Mutations in a nanobody designed against an actinomycete DUF1801 protein

The binder covers a surface of helices and adjoining loops on a DUF1801 domain-containing protein from Actinomycetes. Along these helices, small and aliphatic side chains lie among acidic and basic ones, and several prolines mark the loops.

The target sequence, which may be one domain of the protein, is: MTADPQTVEGYFAALPEATRTALQEVRSTLHDAIPGAQEKISYGIPTLTLRGRNVVSFAGWAKHLSIYPIPAAPEGSELAQRLEAHRSGRGTLKFPLSEPVPLDLVRAVGVLFADQAAGTDPLS

The starting binder, a nanobody of 113 residues, is: DVQLQASGGGSVQAGGSLRLSCVASQNILSFSYMGWYRQVPGSQRERVALIVDSITILAGSVEGRFTISRDNAKNSIYLQMNNLKPEDSAVYYCRAARGEYYWGQGTQVTVSS

Here is the predicted structure of the unmutated complex.
């Protein structure tokens, strides 16, 4: 029995090997897409923040990964259609581990969140 | 050291077209993404268009009129601006992202009615 992890590294250490490897790719991709992002655990899962505000959370499970929330994409766009194909419930993007994680889509998700965060504060 | 050189701005009449170019000093495949932002004095810079791998993201106000593209061999991105309107007048900036943001110098676009 492990204590509830309070660090992102502790969270990753507790994951199954395949999940950990795939989620590390998502983690790296989101950091690349969100310059200046910091990490913390929020509500038990890894969360990227900008200037102290939560931007995007991501989690690993036995057979899939998830990203929260779903970002707003231009209505009617191919990006919006791709995001809808991964929707699980109201605010979750789900990526089955039985398929390669679409890291191009993950990067676009990070970009959308970075722009949303910039819209509330000046770009530096 | 990352340098971005934006060009192609100018004055045009409403309904006209312009093409902006941005040349990077480093291989653009090394960037997570690149794009165009614009700014009117007294306002924040706003996103116009981003290119993220094969995915493009356009602001709603320019959808159907502007196109972003990339030429890896020329180490450049472009913004094709068609059917220009006076409200498109701004300084346009090229930006690249890789762990941090890198900004080019602006190029002025002025659209007269």

Residues are numbered sequentially along each chain, not by an antibody scheme. All structures and effects described here are computed predictions, and none has been checked by experiment. Each variant is built on and compared with the best design so far, called the parent sequence, and mutations are always in the binder.

E100R, in CDR3, is predicted to be beneficial. Both glutamate and arginine only graze target P35, so the contacts do not explain the gain. Removing a negative charge near a surface that carries several aspartates may contribute. R100 enters the parent sequence.

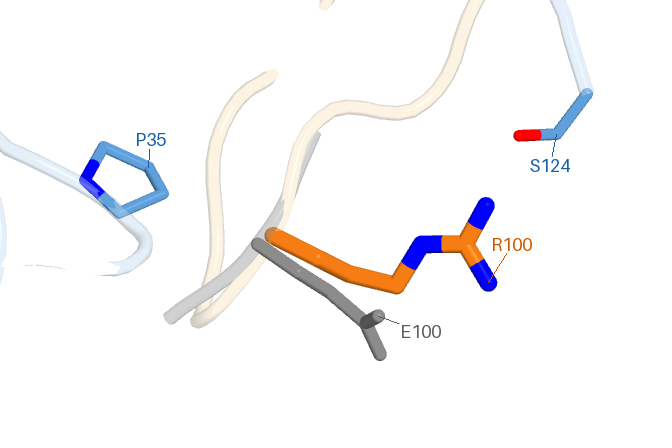
E100R near target P35 and S124, with the old side chain in gray, the new one in orange and target residues in blue. Only one of the repeated predictions is pictured each time, with dashes for its possible hydrogen bonds; the text follows the consensus of the predictions, so the two can differ.

S32A, in CDR1, leaves predicted binding unchanged. Alanine still rests against target D32 but lacks the hydroxyl with which serine hydrogen-bonds to target R107. That bond appears dispensable, and serine stays.

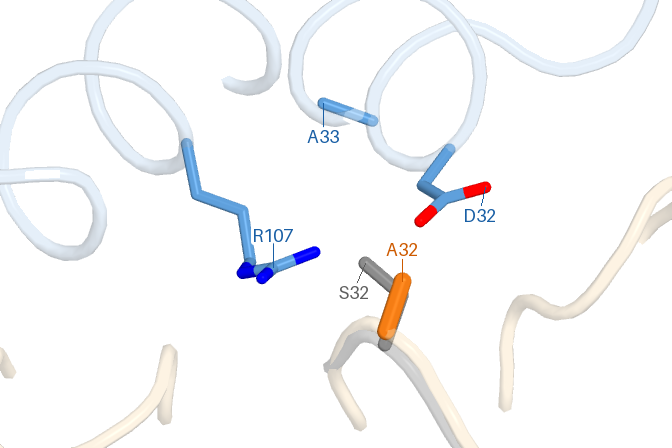
S32A with target D32, A33 and R107.

With Y33A in CDR1 and A97V in CDR3, computed binding goes up. The tyrosine lay against target A33 and V111 and hydrogen-bonded to the backbone of target A33, whereas alanine only brushes V111. Valine at 97 turns a marginal contact with target P35 into nonpolar packing. The pose shifts, bringing framework Y37 against target T120 and giving framework R47 a backbone hydrogen bond to it. Binder S32 trades its hydrogen bond to target R107 for packing, while binder V52 and I55 leave target V111 and A108, respectively. Removing the bulky ring may let the nanobody settle differently, but the two effects cannot be separated. Both mutations are carried forward.

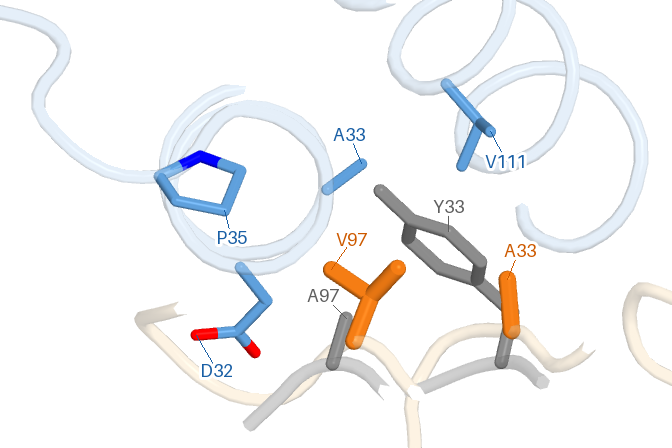
Y33A and A97V with target D32, A33, P35 and V111.

The CDR2 pair D53Y and L58D is predicted to be strongly deleterious. Tyrosine lies against target D104 and R107 but cannot form the salt bridge that aspartate made with R107. Position 58 has little contact with target P74 before or after. Farther away, binder R47 loses its backbone bond to target T120 and its packing and salt bridge with D121. Either the new bulk or the new charge could be responsible, and neither is kept.

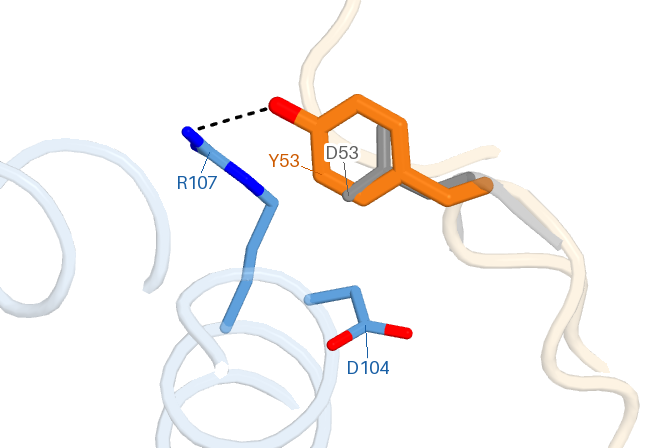
D53Y with target D104 and R107.

I55V, in CDR2, is predicted to be neutral. The shorter side chain stays on target D104 and exchanges L105 for A108. Binder S32 leaves target R107 and hydrogen-bonds to the backbone of target D32, and binder S54 gains a bond to D104. Either branched aliphatic residue seems to fit, and the parent sequence retains isoleucine.

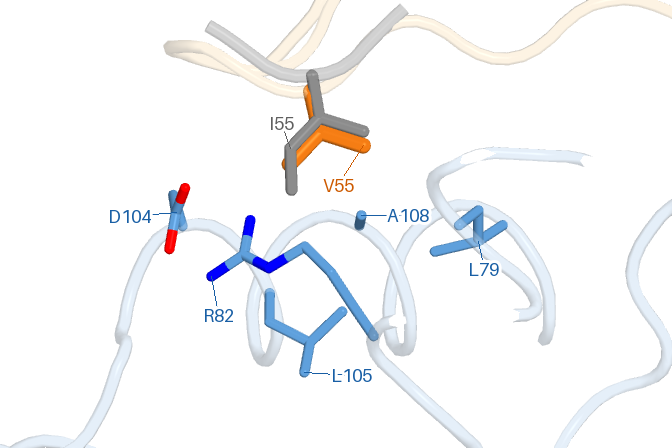
I55V with target L79, R82, D104, L105 and A108.

D53R ranks about the same as the parent sequence. Arginine lies against target D104 and R107, replacing the salt bridge to R107 with a close approach of like charges. New hydrogen bonds from binder S32 to the target D32 backbone and from binder S54 to D104 may compensate, as may packing of binder A33 on target V111. With an acid and a base as neighbours, this position apparently accepts either charge. D53 remains.

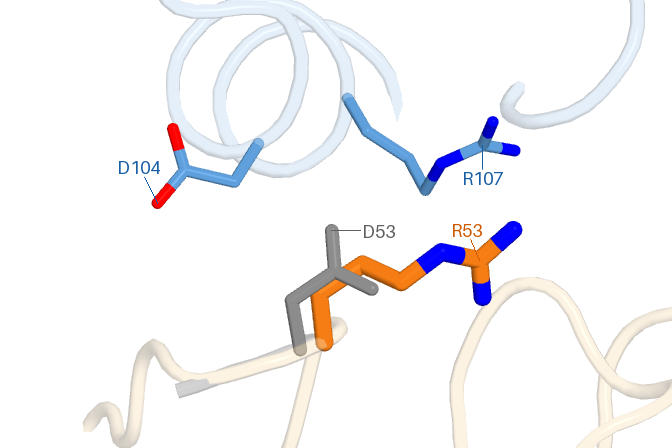
D53R with target D104 and R107.

Combining R95K and Y101A in CDR3 reduces predicted binding. Lysine preserves the salt bridge with target D115, but alanine hardly reaches target P35, on which the tyrosine rested. Aromatic rings pack well against proline, making this loss a plausible cause, although lysine may also be a poorer partner for D115 than arginine. The pair is dropped.

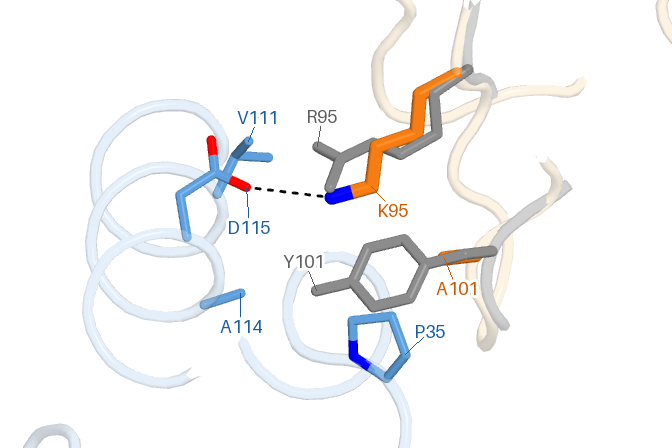
R95K and Y101A with target P35, V111, A114 and D115.

S32P is predicted to be harmless. Proline sits against target R107 as serine did, again suggesting that the hydroxyl is unnecessary. Binder G99 gains a backbone hydrogen bond with target D32, while binder D53 comes close to the like charge of target D104. With no net benefit, the mutation is not adopted.

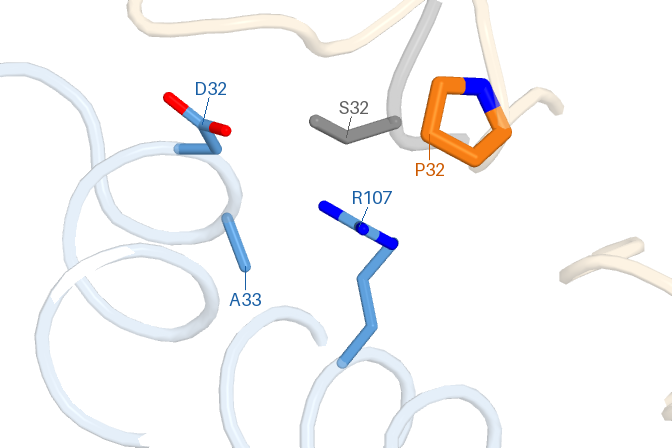
S32P with target D32, A33 and R107.

For G99Y with R100L, both in CDR3, computed binding holds steady. Glycine lightly touched target D32, P35 and G36; tyrosine bonds to D32 through its backbone, which needs no aromatic ring. Leucine at 100 is as peripheral to P35 as arginine. Its tolerance fits the idea that losing glutamate mattered more than gaining a positive charge. The parent sequence stands.

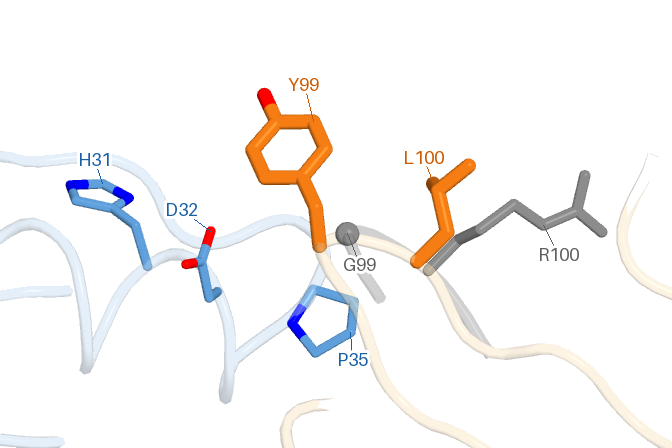
G99Y and R100L with target H31, D32 and P35.

V52P, in CDR2, sends computed binding sharply down. Valine packs against target R107 and A108, whereas proline keeps only A108. Proline also restricts the backbone and removes its amide hydrogen, so it may distort CDR2 where it meets the helix. A new backbone bond between binder G99 and target D32 does not make up the difference, and valine is retained.

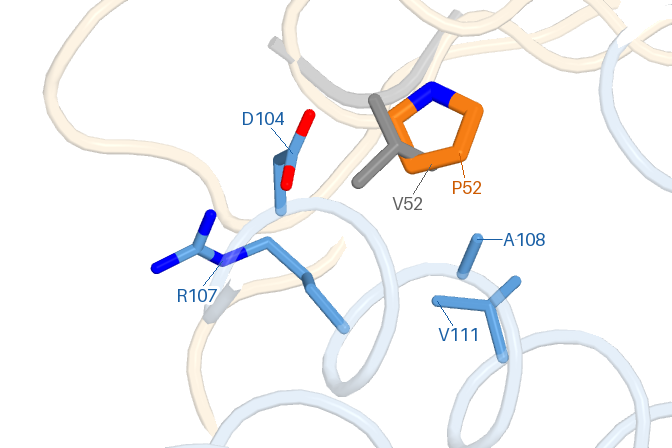
V52P with target D104, R107, A108 and V111.

I57R, also in CDR2, is predicted to be very harmful. Isoleucine rests on the hydrophobic patch formed by target L79 and L112, while arginine finds no stable contact. The pose shifts, with binder Y37 losing its packing on target D115 and T120 and binder R47 its backbone bond to T120. A long, charged side chain appears ill suited to this patch, and I57 stays.

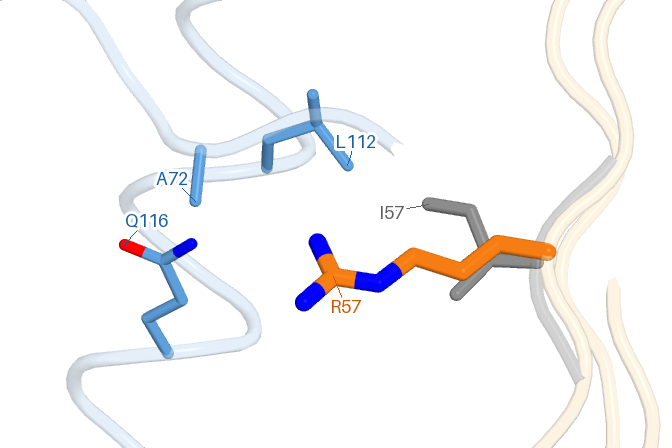
I57R with target A72, L112 and Q116, the old binder laid onto the new pose.

Predicted binding is unchanged by S54D in CDR2. Serine only skims target D104, and aspartate has no persistent contact, which probably explains why the added charge costs nothing. The mutation is set aside.

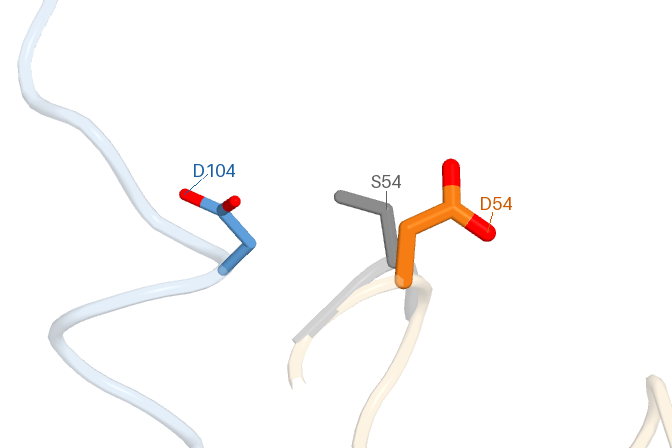
S54D beside target D104.

The variant with F31M in CDR1 and R98K in CDR3 ranks better. Neither original residue had a stable target contact. M31 now makes a backbone hydrogen bond to target R107, and K98 lightly touches target D32. Binder V52 gains packing on target D104, and binder G99 a backbone bond with D32. Meanwhile binder S32 leaves R107, and binder D53 loses its salt bridge to it and approaches the like charge of D104. The benefit may come from a resettling of the loops, but cannot be assigned to either mutation alone. Both join the parent sequence.

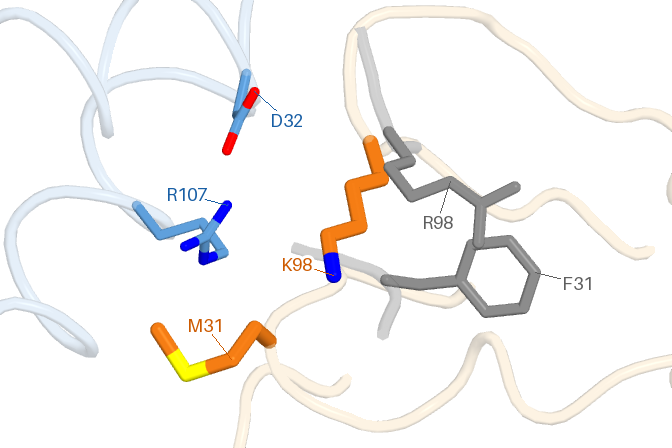
F31M and R98K with target D32 and R107, the old binder laid onto the new pose.

M31Q is predicted to be neutral. Glutamine keeps the backbone hydrogen bond to target R107, so that contact does not appear to require methionine. M31 is left in place.

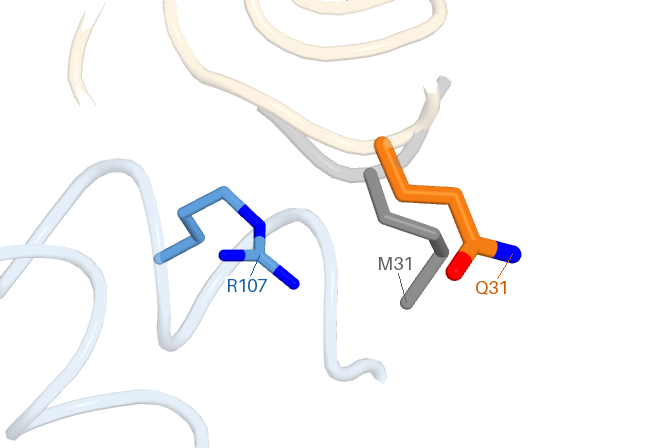
M31Q beside target R107.

When M31E and A33E are introduced together in CDR1, predicted binding is greatly reduced. Position 31 loses its backbone bond to target R107. Position 33, previously in light contact, now packs against target A33, R107 and V111 and forms a salt bridge with R107, while binder V52 leaves target D104. The new contacts may not repay the lost bond or the cost of placing a carboxylate against nonpolar residues. Neither glutamate is kept.

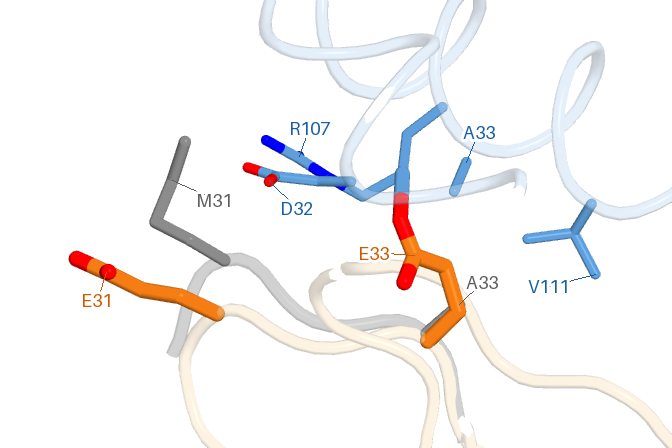
M31E and A33E with target D32, A33, R107 and V111.

D53E with T56K, in CDR2, makes no clear difference to computed binding. Glutamate still lies against target D104 but avoids the close approach of like charges, and binder I55 regains target A108. Position 56 has no lasting contact as either residue. Relieving the repulsion seems to offer little, and the parent sequence is unchanged.

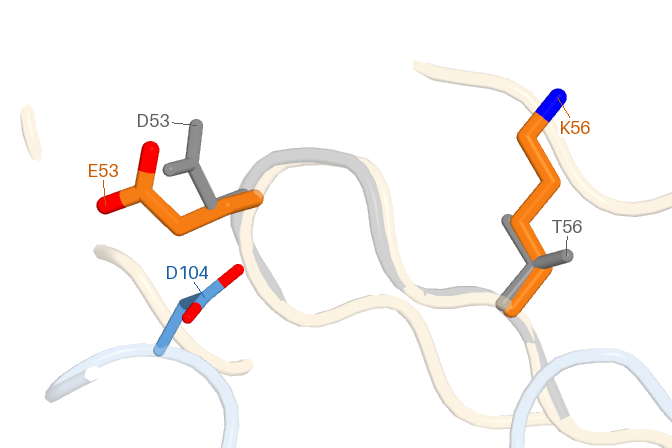
D53E and T56K near target D104.

L50F in CDR2 together with R95P in CDR3 ranks far worse. Phenylalanine extends the packing of position 50 from target V111 to L112 as well. Proline, however, abolishes the salt bridge with target D115, and binder Y37 also loses its packing there. Disruption around D115 is the likelier cause, though crowding by the ring or backbone strain cannot be excluded. Both mutations are discarded.

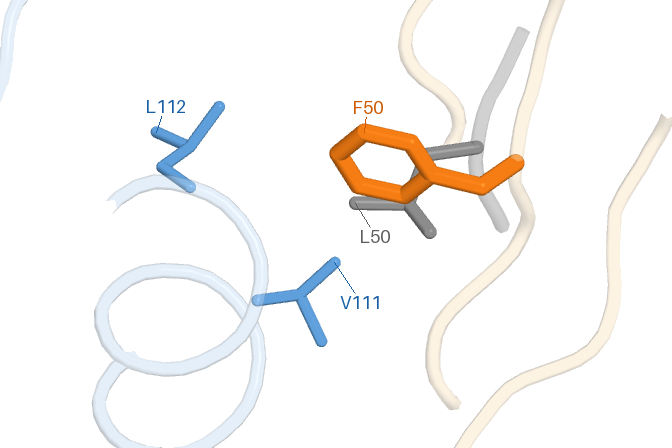
L50F with target V111 and L112.

A59I in CDR2 with Y101H in CDR3 is predicted to be deleterious. Isoleucine turns a faint contact with target P122 into packing, and histidine stays on target P35. Binder D53 recovers its salt bridge with target R107, among other small gains, but binder V52 leaves target D104 and binder V97 leaves target A33. These mixed changes give no clear explanation, and the pair is not retained.

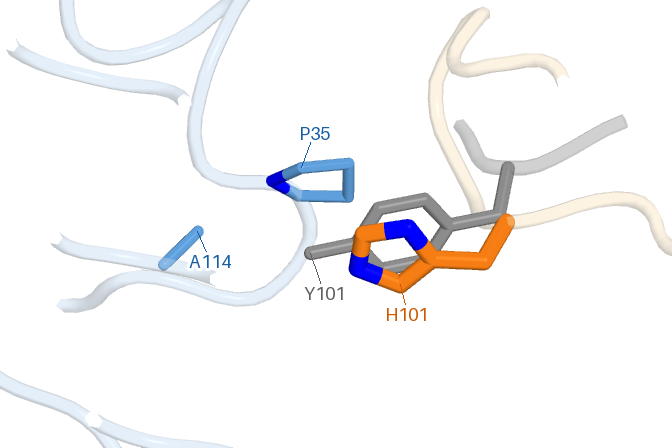
Y101H with target P35 and A114.

The best design overall is the variant that added F31M and R98K to Y33A, A97V and E100R. It ranks far better than the starting design, and its interface is predicted with confidence. Its sequence is: DVQLQASGGGSVQAGGSLRLSCVASQNILSMSAMGWYRQVPGSQRERVALIVDSITILAGSVEGRFTISRDNAKNSIYLQMNNLKPEDSAVYYCRAVKGRYYWGQGTQVTVSS

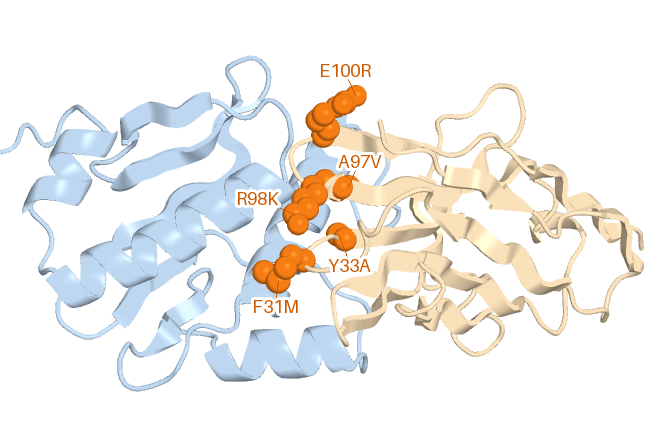
The final complex, with the target in pale blue, the binder in pale orange and side chains that differ from the start as orange spheres.

The predictions favor a binder with aliphatic side chains along the target helices. Binder L50 covers target V111, V52 sits on D104, R107 and A108, I55 (or valine) lies by D104 and L105, and I57 rests on P74, L79 and L112. Single mutations support this most directly at 52 and 57, where proline and arginine, respectively, should be avoided.

The modelled polar anchor is target D115, held by binder R47, R95 and Y37, with R47 also engaging target T120 and D121. Around target P35, the predictions favor binder V97 and Y101, together with a small residue at binder position 33, although this evidence comes from paired mutations. Binder positions 31 and 99 contribute backbone hydrogen bonds and tolerate other side chains, and positions 32 and 54 are also permissive. Position 53 accepts either charge, though tyrosine there fares badly alongside L58D. Glutamate at 100, paired glutamates at 31 and 33, and proline at 95 are best avoided, the last having been tried only with L50F.